Antibody mutations against a Methylobacterium DUF6894 protein

The target is a DUF6894 domain-containing protein from Methylobacterium, possibly a single domain of it. Its site combines an acid-rich helical stretch with neighbouring strands and loops.

Target sequence: MAKRFYFDLTDGHTTFLDTEGVLAADINEAVIEALEALREIRSGSELDDLEGSWKLVIRDEKGSARKTFSVW

Starting antibody Fv: VH: QVQLVQSGAEVKKPGSSVKVSCKASGGSSDIYAIHWVRQAPGQGLEWIGRINFKTGKANYNQKFKGRATITADKSTSTAYMELSSLRSEDTAVYYCARRDLPINLHLAYWGQGTLVTVSS VL: QIQLTQSPSSLSASVGDRVTITCSASSSISRMYWYQQKPGKAPKAWIYYTKKLFSGVPSRFSGSGSGTDYTLTISSLQPEDFATYYCQQSQSGLWTFGGGTKVEIK

Backbone model:
């Protein structure tokens, strides 16, 4: 059964919550999707001027943080 | 909620310039870009460029370098796109648009469009 | 810049038909985005991350592909699906749209 996972962006002070989410079969598939999204962010220029330690957080349907990745 | 409101329609002569505005309101928007996309009558979508509100940095489709200038005024949350040396083929609806989140690389919010007509 | 070529540029189909739209990139990309546009309206986000449906998009729509070749498929065309569909990519920060595919009633 597919589950919805949310990809939040935070630097520890400001958090942008993903309200749309992504359907994935499990956390392993959600991680694959998150790593692909990170590759696009890192190659795009829209966020390249942000300072600080930004992280991508995978949140499940229950609101629990499951995995965290550094954006830069 | 996010709204993008554009300036009104314009009629221009060949060789002149036009400057279209896009005021953003709602949500927290200072880490995303405002994109400009145009659509000539009966034609497809064409990306012009974008501007990052926080840094003021603009990026352009190569086709429009030298003619398009994209700027932003952070104090009014307004982006501008100026197109110079206008020709009849620049007749189009000009849209501003943005993403809903930094990680989503699609344009979720669109302005109402501004018709720019270039005619003698 | 990465060019996107959509095929076909237009098609006529009947309600209930299976419709497939292709989008080919001039070089390899990692994700494709799709928009639906009806006449007189701004485009709507439709499919993101190649295969994920935007909220409110009917399950008869699907997306697939990798590398240079991507598709949007409608499994059973409905009257409300008659529109123009655009692909879009954002690799390396310079965005491009495909030329569009107009889906018309036969």
């Amino acid at each position: 059964m597919a589950k919805r996972f949310y990809f939040d962006l935070t630097d520890g002070h400001t958090t942008f919550l993903d309200t749309e989410g992504v359907l994935a079969a499990d956390i392993n598939e959600a991680v694959i999707e998150a790593l692909e999204a990170l590759r696009e962010i890192r190659s795009g220029s829209e966020l390249d001027d942000l300072e600080g330690s930004w992280k991508l957080v995978i949140r499940d349907e229950k609101g629990s943080a499951r995995k965290t990745f550094s954006v830069w | 909620q996010v709204q993008l409101v554009q300036s009104g329609a314009e009629v221009k002569k060949p060789g002149s310039s036009v400057k279209v505005s896009c005021k953003a309101s709602g949500g927290s928007s200072d880490i995303y870009a405002i994109h400009w996309v145009r659509q000539a009558p009966g034609q497809g979508l064409e990306w012009i460029g974008r501007i990052n509100f926080k840094t003021g940095k603009a990026n352009y489709n190569q086709k429009f370098k030298g003619r398009a200038t994209i700027t932003a005024d952070k104090s009014t949350s307004t982006a501008y796109m100026e197109l110079s040396s206008l020709r009849s083929e620049d007749t189009a609806v000009y849209y501003c648009a943005r993403r809903d989140l930094p990680i989503n690389l699609h344009l979720a919010y669109w302005g109402q469009g501004t018709l720019v007509t270039v005619s003698s | 810049q990465i060019q996107l070529t959509q095929s076909p540029s237009s098609l006529s189909a009947s309600v209930g038909d299976r419709v497939t739209i292709t989008c080919s990139a001039s070089s390899s990309i990692s994700r494709m985005y799709w928009y639906q546009q009806k006449p007189g309206k701004a485009p709507k986000a439709w499919i993101y991350y190649t295969k994920k449906l935007f909220s409110g998009v009917p399950s008869r729509f699907s997306g697939s592909g990798s590398g240079t070749d991507y598709t949007l498929t409608i499994s059973s065309l409905q009257p409300e699906d008659f529109a123009t569909y655009y692909c879009q990519q954002s690799q390396s920060g310079l965005w491009t749209f495909g030329g569009g595919t107009k889906v018309e009633i036969k």

All structures and binding effects here are computed predictions, not laboratory measurements. Numbering is sequential along each chain. Antibody residues are marked VH or VL, and unmarked residues are the target's. Each variant is built on and compared with the reference, the best design so far.

What does VH R50S do in CDR-H2? The starting antibody cannot be placed reliably on the target, so the arginine's partners are unknown. The variant ranks about the same and is not kept. The serine makes no consistent contact.

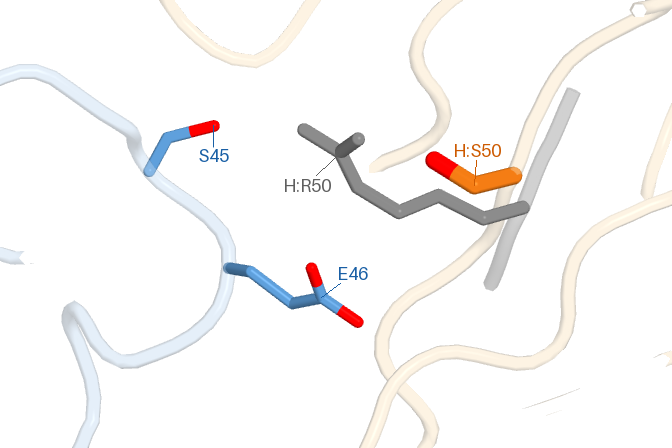
VH R50S, with the old side chain gray, the new one orange and target S45 and E46 blue. Only one of the repeated predictions is pictured each time, with dashes for its possible hydrogen bonds; the description keeps to bonds found in a majority of the models.

What about two tyrosines, VH A33Y + VL K51Y? The original residues, in CDR-H1 and CDR-L2, have no assignable contacts. The pair ranks worse. Its placement is also uncertain, so contacts cannot explain why.

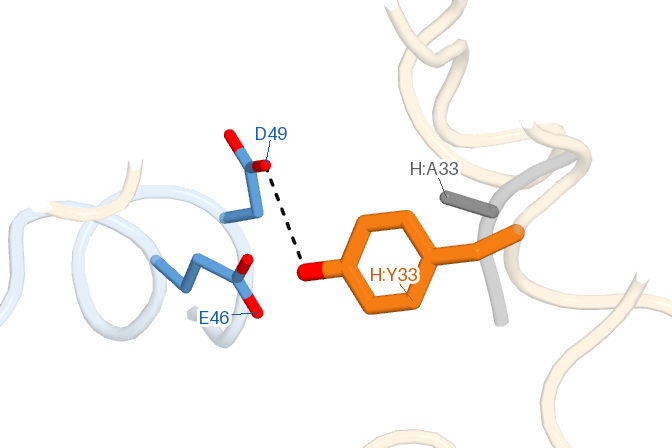
VH A33Y near E46 and D49, with the old binder laid onto the new pose.

Does added charge from VH N52R matter? This CDR-H2 asparagine's partners are likewise unknown. The ranking hardly moves, and the complex stays unresolved.

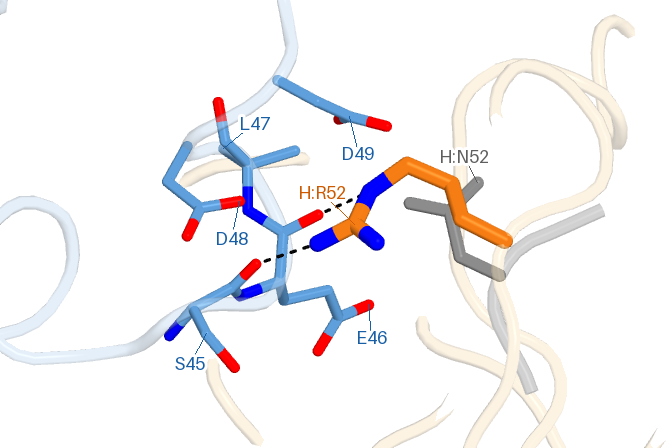
VH N52R beside target residues S45 to D49.

How does VL W95R fare in CDR-L3? The tryptophan has no reliable position against the target. The variant ranks level with the start, although the arginine forms a salt bridge with E46.

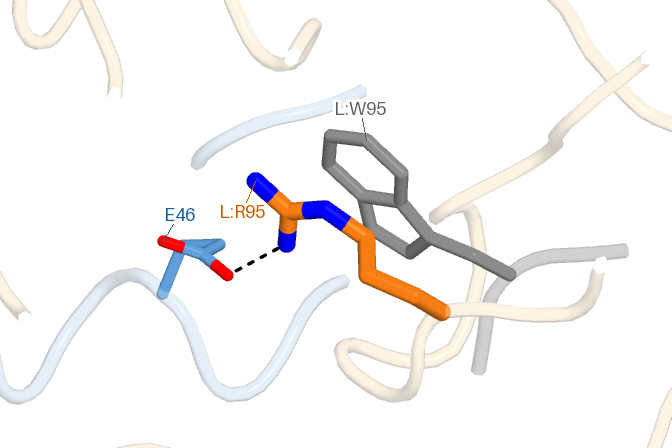
VL W95R with target E46.

And histidine, in VH R50H? Replacing this unplaced arginine again makes little difference. No dependable arrangement emerges, and the start remains the reference.

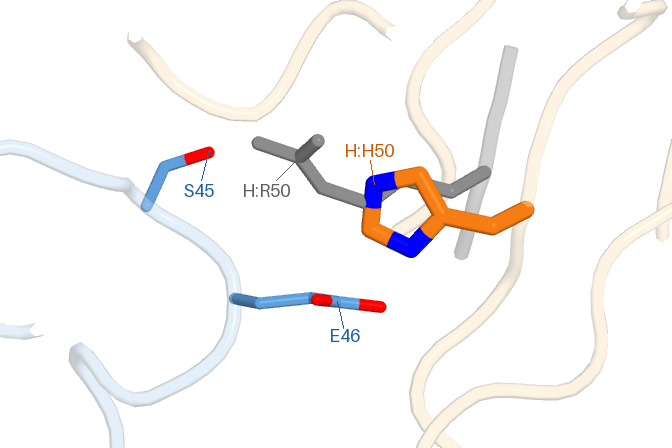
VH R50H near S45 and E46.

What follows from VL K52Q in CDR-L2? The lysine's contacts are undefined. The modelled interaction gets far stronger, and this variant becomes the reference. The glutamine rests against V22 and hydrogen-bonds to the L23 backbone. A neutral amide probably suits this strand better than a charged amine, helping the antibody settle into place.

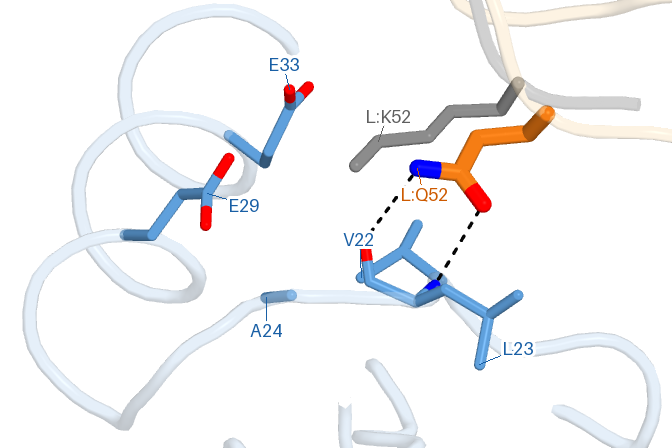
VL K52Q with V22, L23, A24, E29 and E33.

Does size matter in VH I103V? The CDR-H3 isoleucine lies against A37, I41 and L56. The ranking holds steady, so isoleucine stays. Valine meets F7, L9 and I41, suggesting that this hydrophobic patch accepts more than one shape.

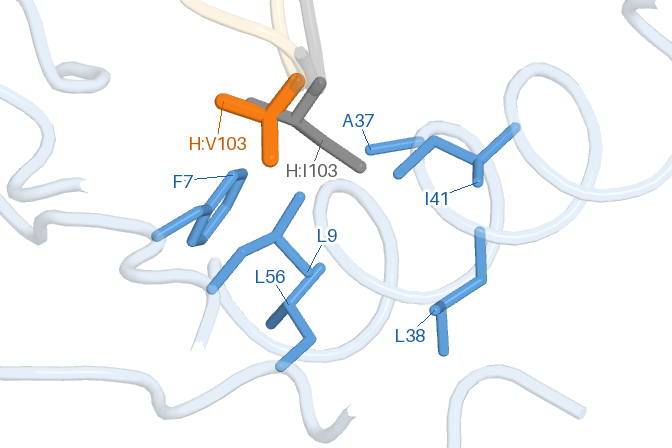
VH I103V among F7, L9, A37, I41 and L56.

What does VH N52R do on this reference? The asparagine now grazes E46 and D49. The variant again ranks about the same. Arginine makes a salt bridge with D49 and a hydrogen bond to the S45 backbone, gains perhaps offset by the cost of stripping water from charged groups.

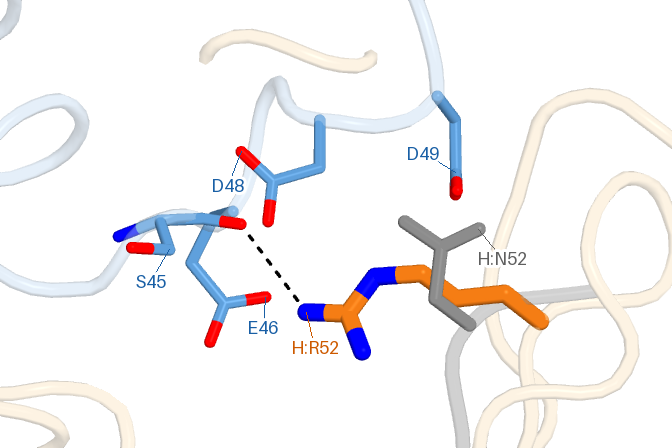
VH N52R with S45, E46, D48 and D49.

How about VL S30R in CDR-L1? The serine only brushes E36 and E40. The modelled interaction is essentially unchanged. Arginine pairs with E36, and VL S55 gains a hydrogen bond to E20, but the new positive charge sits near R39, which may cancel the benefit.

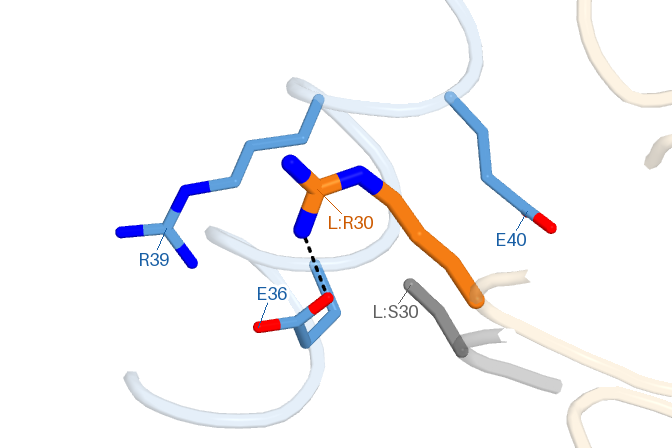
VL S30R beside E36, R39 and E40.

What happens with VH R99Y + VL Y48F? The CDR-H3 arginine has a salt bridge with E46, and the framework tyrosine hydrogen-bonds to the G21 backbone. The ranking is similar. Both bonds disappear, as does that of VH H35 to E46. However, phenylalanine lies against E20 and V22, while VH Y32 engages E46, L47 and D49, possibly compensating.

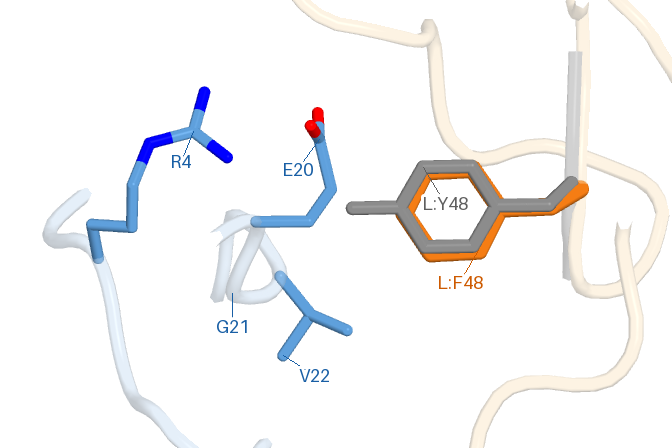
VL Y48F with R4, E20, G21 and V22.

What does removing a charge with VL R31V do? This CDR-L1 arginine holds E33 by a salt bridge and a bond to its backbone, and leans on E36 and E40. The variant ranks alike, leaving the reference unchanged. Valine keeps only the packing, but new hydrogen bonds from VL S90 to E40 and VL Q91 to S43 may cover the loss.

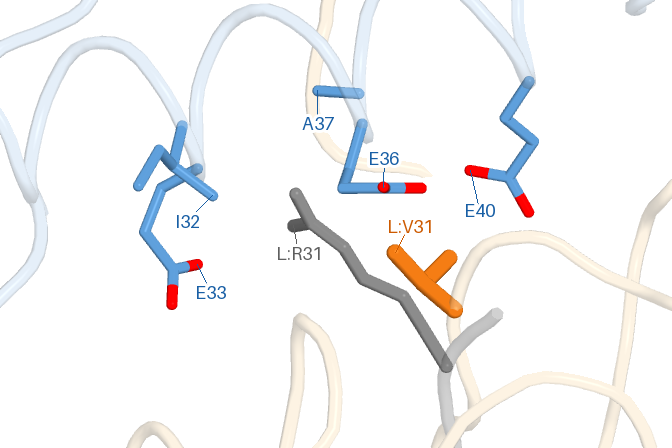
VL R31V near E33, E36, A37 and E40.

How does VH S29L + VL Q91Y compare? Neither original residue, in CDR-H1 and CDR-L3, touches the target consistently. The pair ranks better, and both mutations are carried forward. The tyrosine's backbone hydrogen-bonds to S43, while the leucine has no steady partner. VH P102 also gains packing with L17 and D18, so the loops may be better seated, though neither mutation can be credited alone.

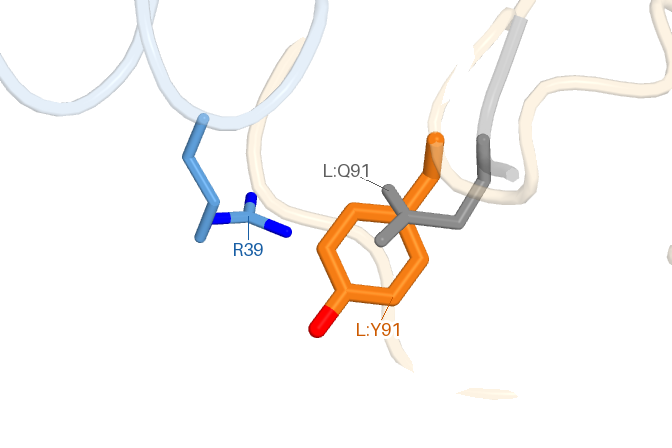
VL Q91Y with target R39.

What comes of VH A33V? The alanine sits against E46. The modelled interaction gets weaker. Valine only skims E46, VH L101 loses its packing with E20, and VH D100 comes near that like-charged residue. Extra bulk probably displaces the loops, which would also fit the earlier pair containing VH A33Y.

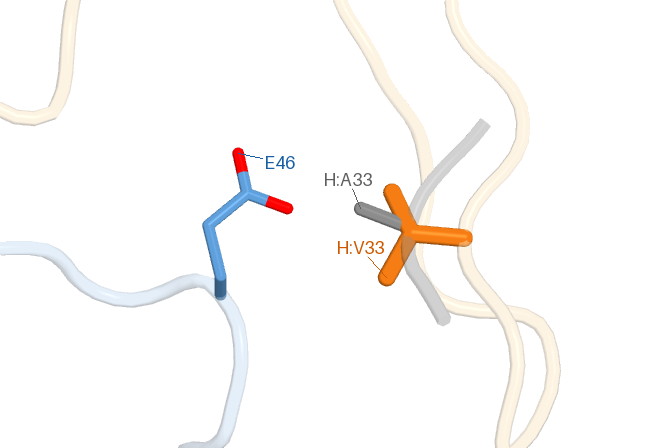
VH A33V beside E46.

What is the effect of VH L105Q + VL G93H? The CDR-H3 leucine contacts E40 and I41, and the CDR-L3 glycine grazes S43 and G44. The ranking barely shifts, and neither is kept. Glutamine retains E40 and histidine brushes S43. New packing of VH I103 against L9 may help offset the lost I41 contact.

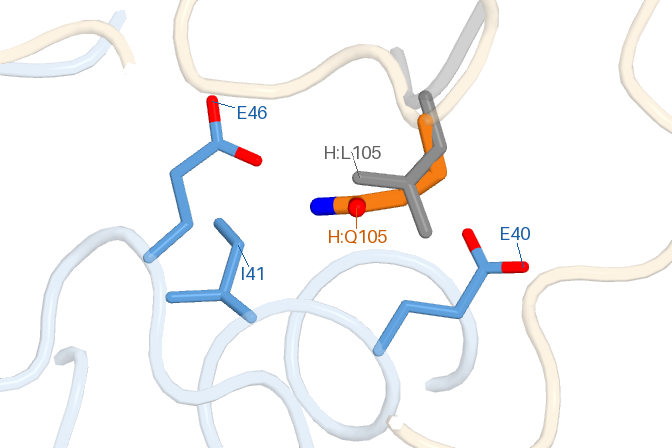
VH L105Q with E40, I41 and E46.

Where does VH I103L + VL Y91S rank? The isoleucine touches F7, A37, I41 and L56, and the tyrosine's backbone bonds to S43. The pair comes out about even with the reference, which stays. Leucine keeps I41 and L56, while serine has no stable contact. The contacts do not explain why these losses cost so little.

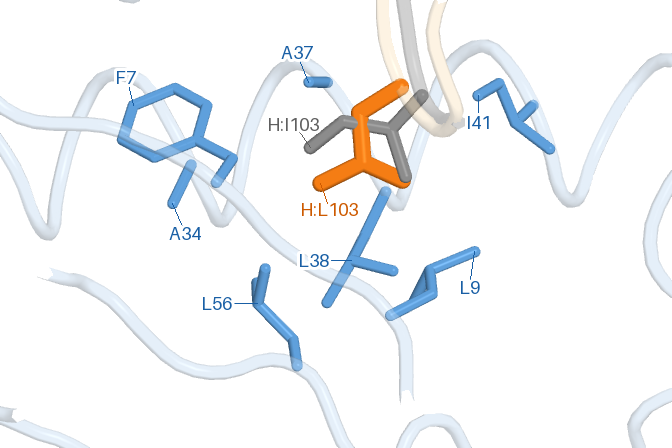
VH I103L among F7, L9, A37, I41 and L56.

What if VL S92G removes a CDR-L3 side chain? The serine lightly touches S43. The modelled interaction gets stronger, giving a new reference. The glycine's backbone takes over the S43 hydrogen bond from VL Y91, which now rests on E40. Elsewhere, the VH A33 backbone bonds to E46 and VL K51 pairs with E33. Glycine's flexibility plausibly lets the loop fit the helix end more closely.

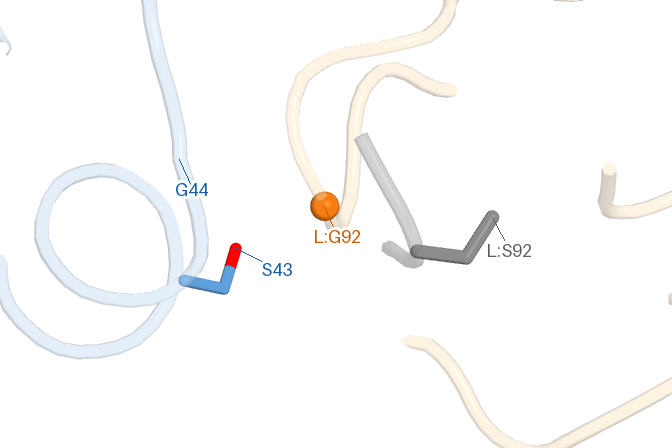
VL S92G near S43 and G44.

How does VH R50Q fare? In this reference the arginine lies against E46. The variant ranks worse and is dropped. Glutamine scarcely reaches S45 and E46, and the VH A33 bond to E46 is lost. Arginine's length may support this particular fit, since serine and histidine made little difference in the unsettled starting design.

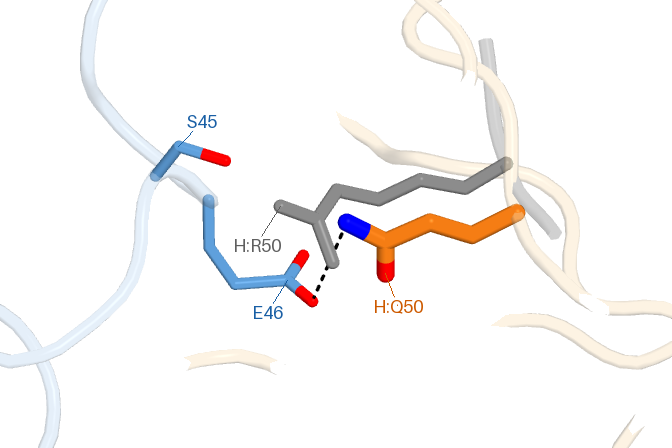
VH R50Q with S45 and E46.

What about VH H106R + VL R31Y? The CDR-H3 histidine has no lasting contact, while the CDR-L1 arginine lies along E36, A37 and E40. The pair ranks better and is kept. VH R106 forms a salt bridge with E20, VL Y31 preserves the helix packing and bonds to the E33 backbone, and VH N52 gains a hydrogen bond to D49. Charge pairing and aromatic packing may both contribute, but their shares cannot be separated.

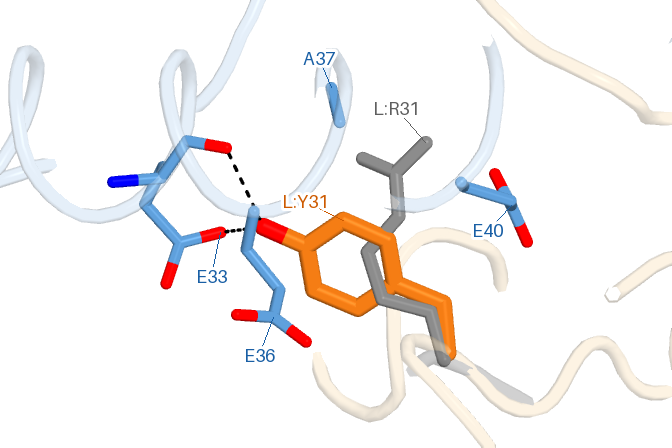
VL R31Y beside E33, E36, A37 and E40.

The best design overall carries VH S29L + VH H106R + VL R31Y + VL K52Q + VL Q91Y + VL S92G. It ranks far better than the start and has a confidently predicted interface.

Its sequence: VH: QVQLVQSGAEVKKPGSSVKVSCKASGGSLDIYAIHWVRQAPGQGLEWIGRINFKTGKANYNQKFKGRATITADKSTSTAYMELSSLRSEDTAVYYCARRDLPINLRLAYWGQGTLVTVSS VL: QIQLTQSPSSLSASVGDRVTITCSASSSISYMYWYQQKPGKAPKAWIYYTKQLFSGVPSRFSGSGSGTDYTLTISSLQPEDFATYYCQQSYGGLWTFGGGTKVEIK

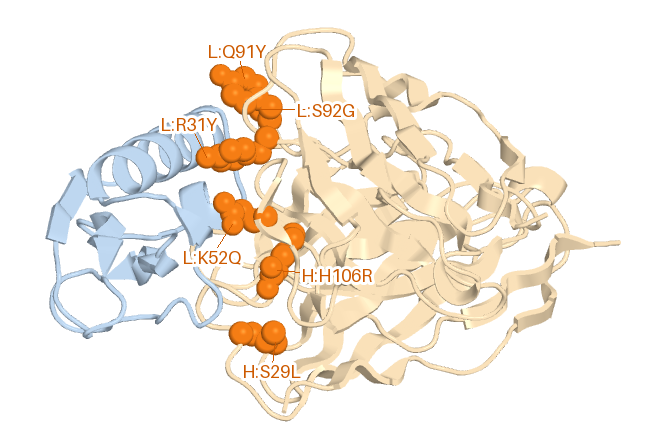
The whole final complex, with the target pale blue, the binder pale orange and side chains that differ from the start as orange spheres.

What does this target want from a binder? The predictions favor a hydrophobic CDR-H3 tip, with VH P102 against L9, F16 and L17, and VH I103 against F7, L9, I41 and L56, where valine or leucine also appears tolerated. The clearest single preference is glutamine at VL 52, bonding to the L23 backbone.

Around this core, they favor basic or polar partners for the acids: VH R99, VH H35 and VH R50 at E46, VH R106 at E20, VH N52 and VH K57 at D49, and VL K51 at E33. Along the helix, the favored design places tyrosines at VL 31, 33, 49 and 91, with glycine at VL 92 meeting S43.

The predictions argue against enlarging VH A33 or replacing VH R50 with glutamine. Nor do they reward charge everywhere: arginines at VH 52, VL 30 and VL 95 each form a salt bridge without improving the ranking.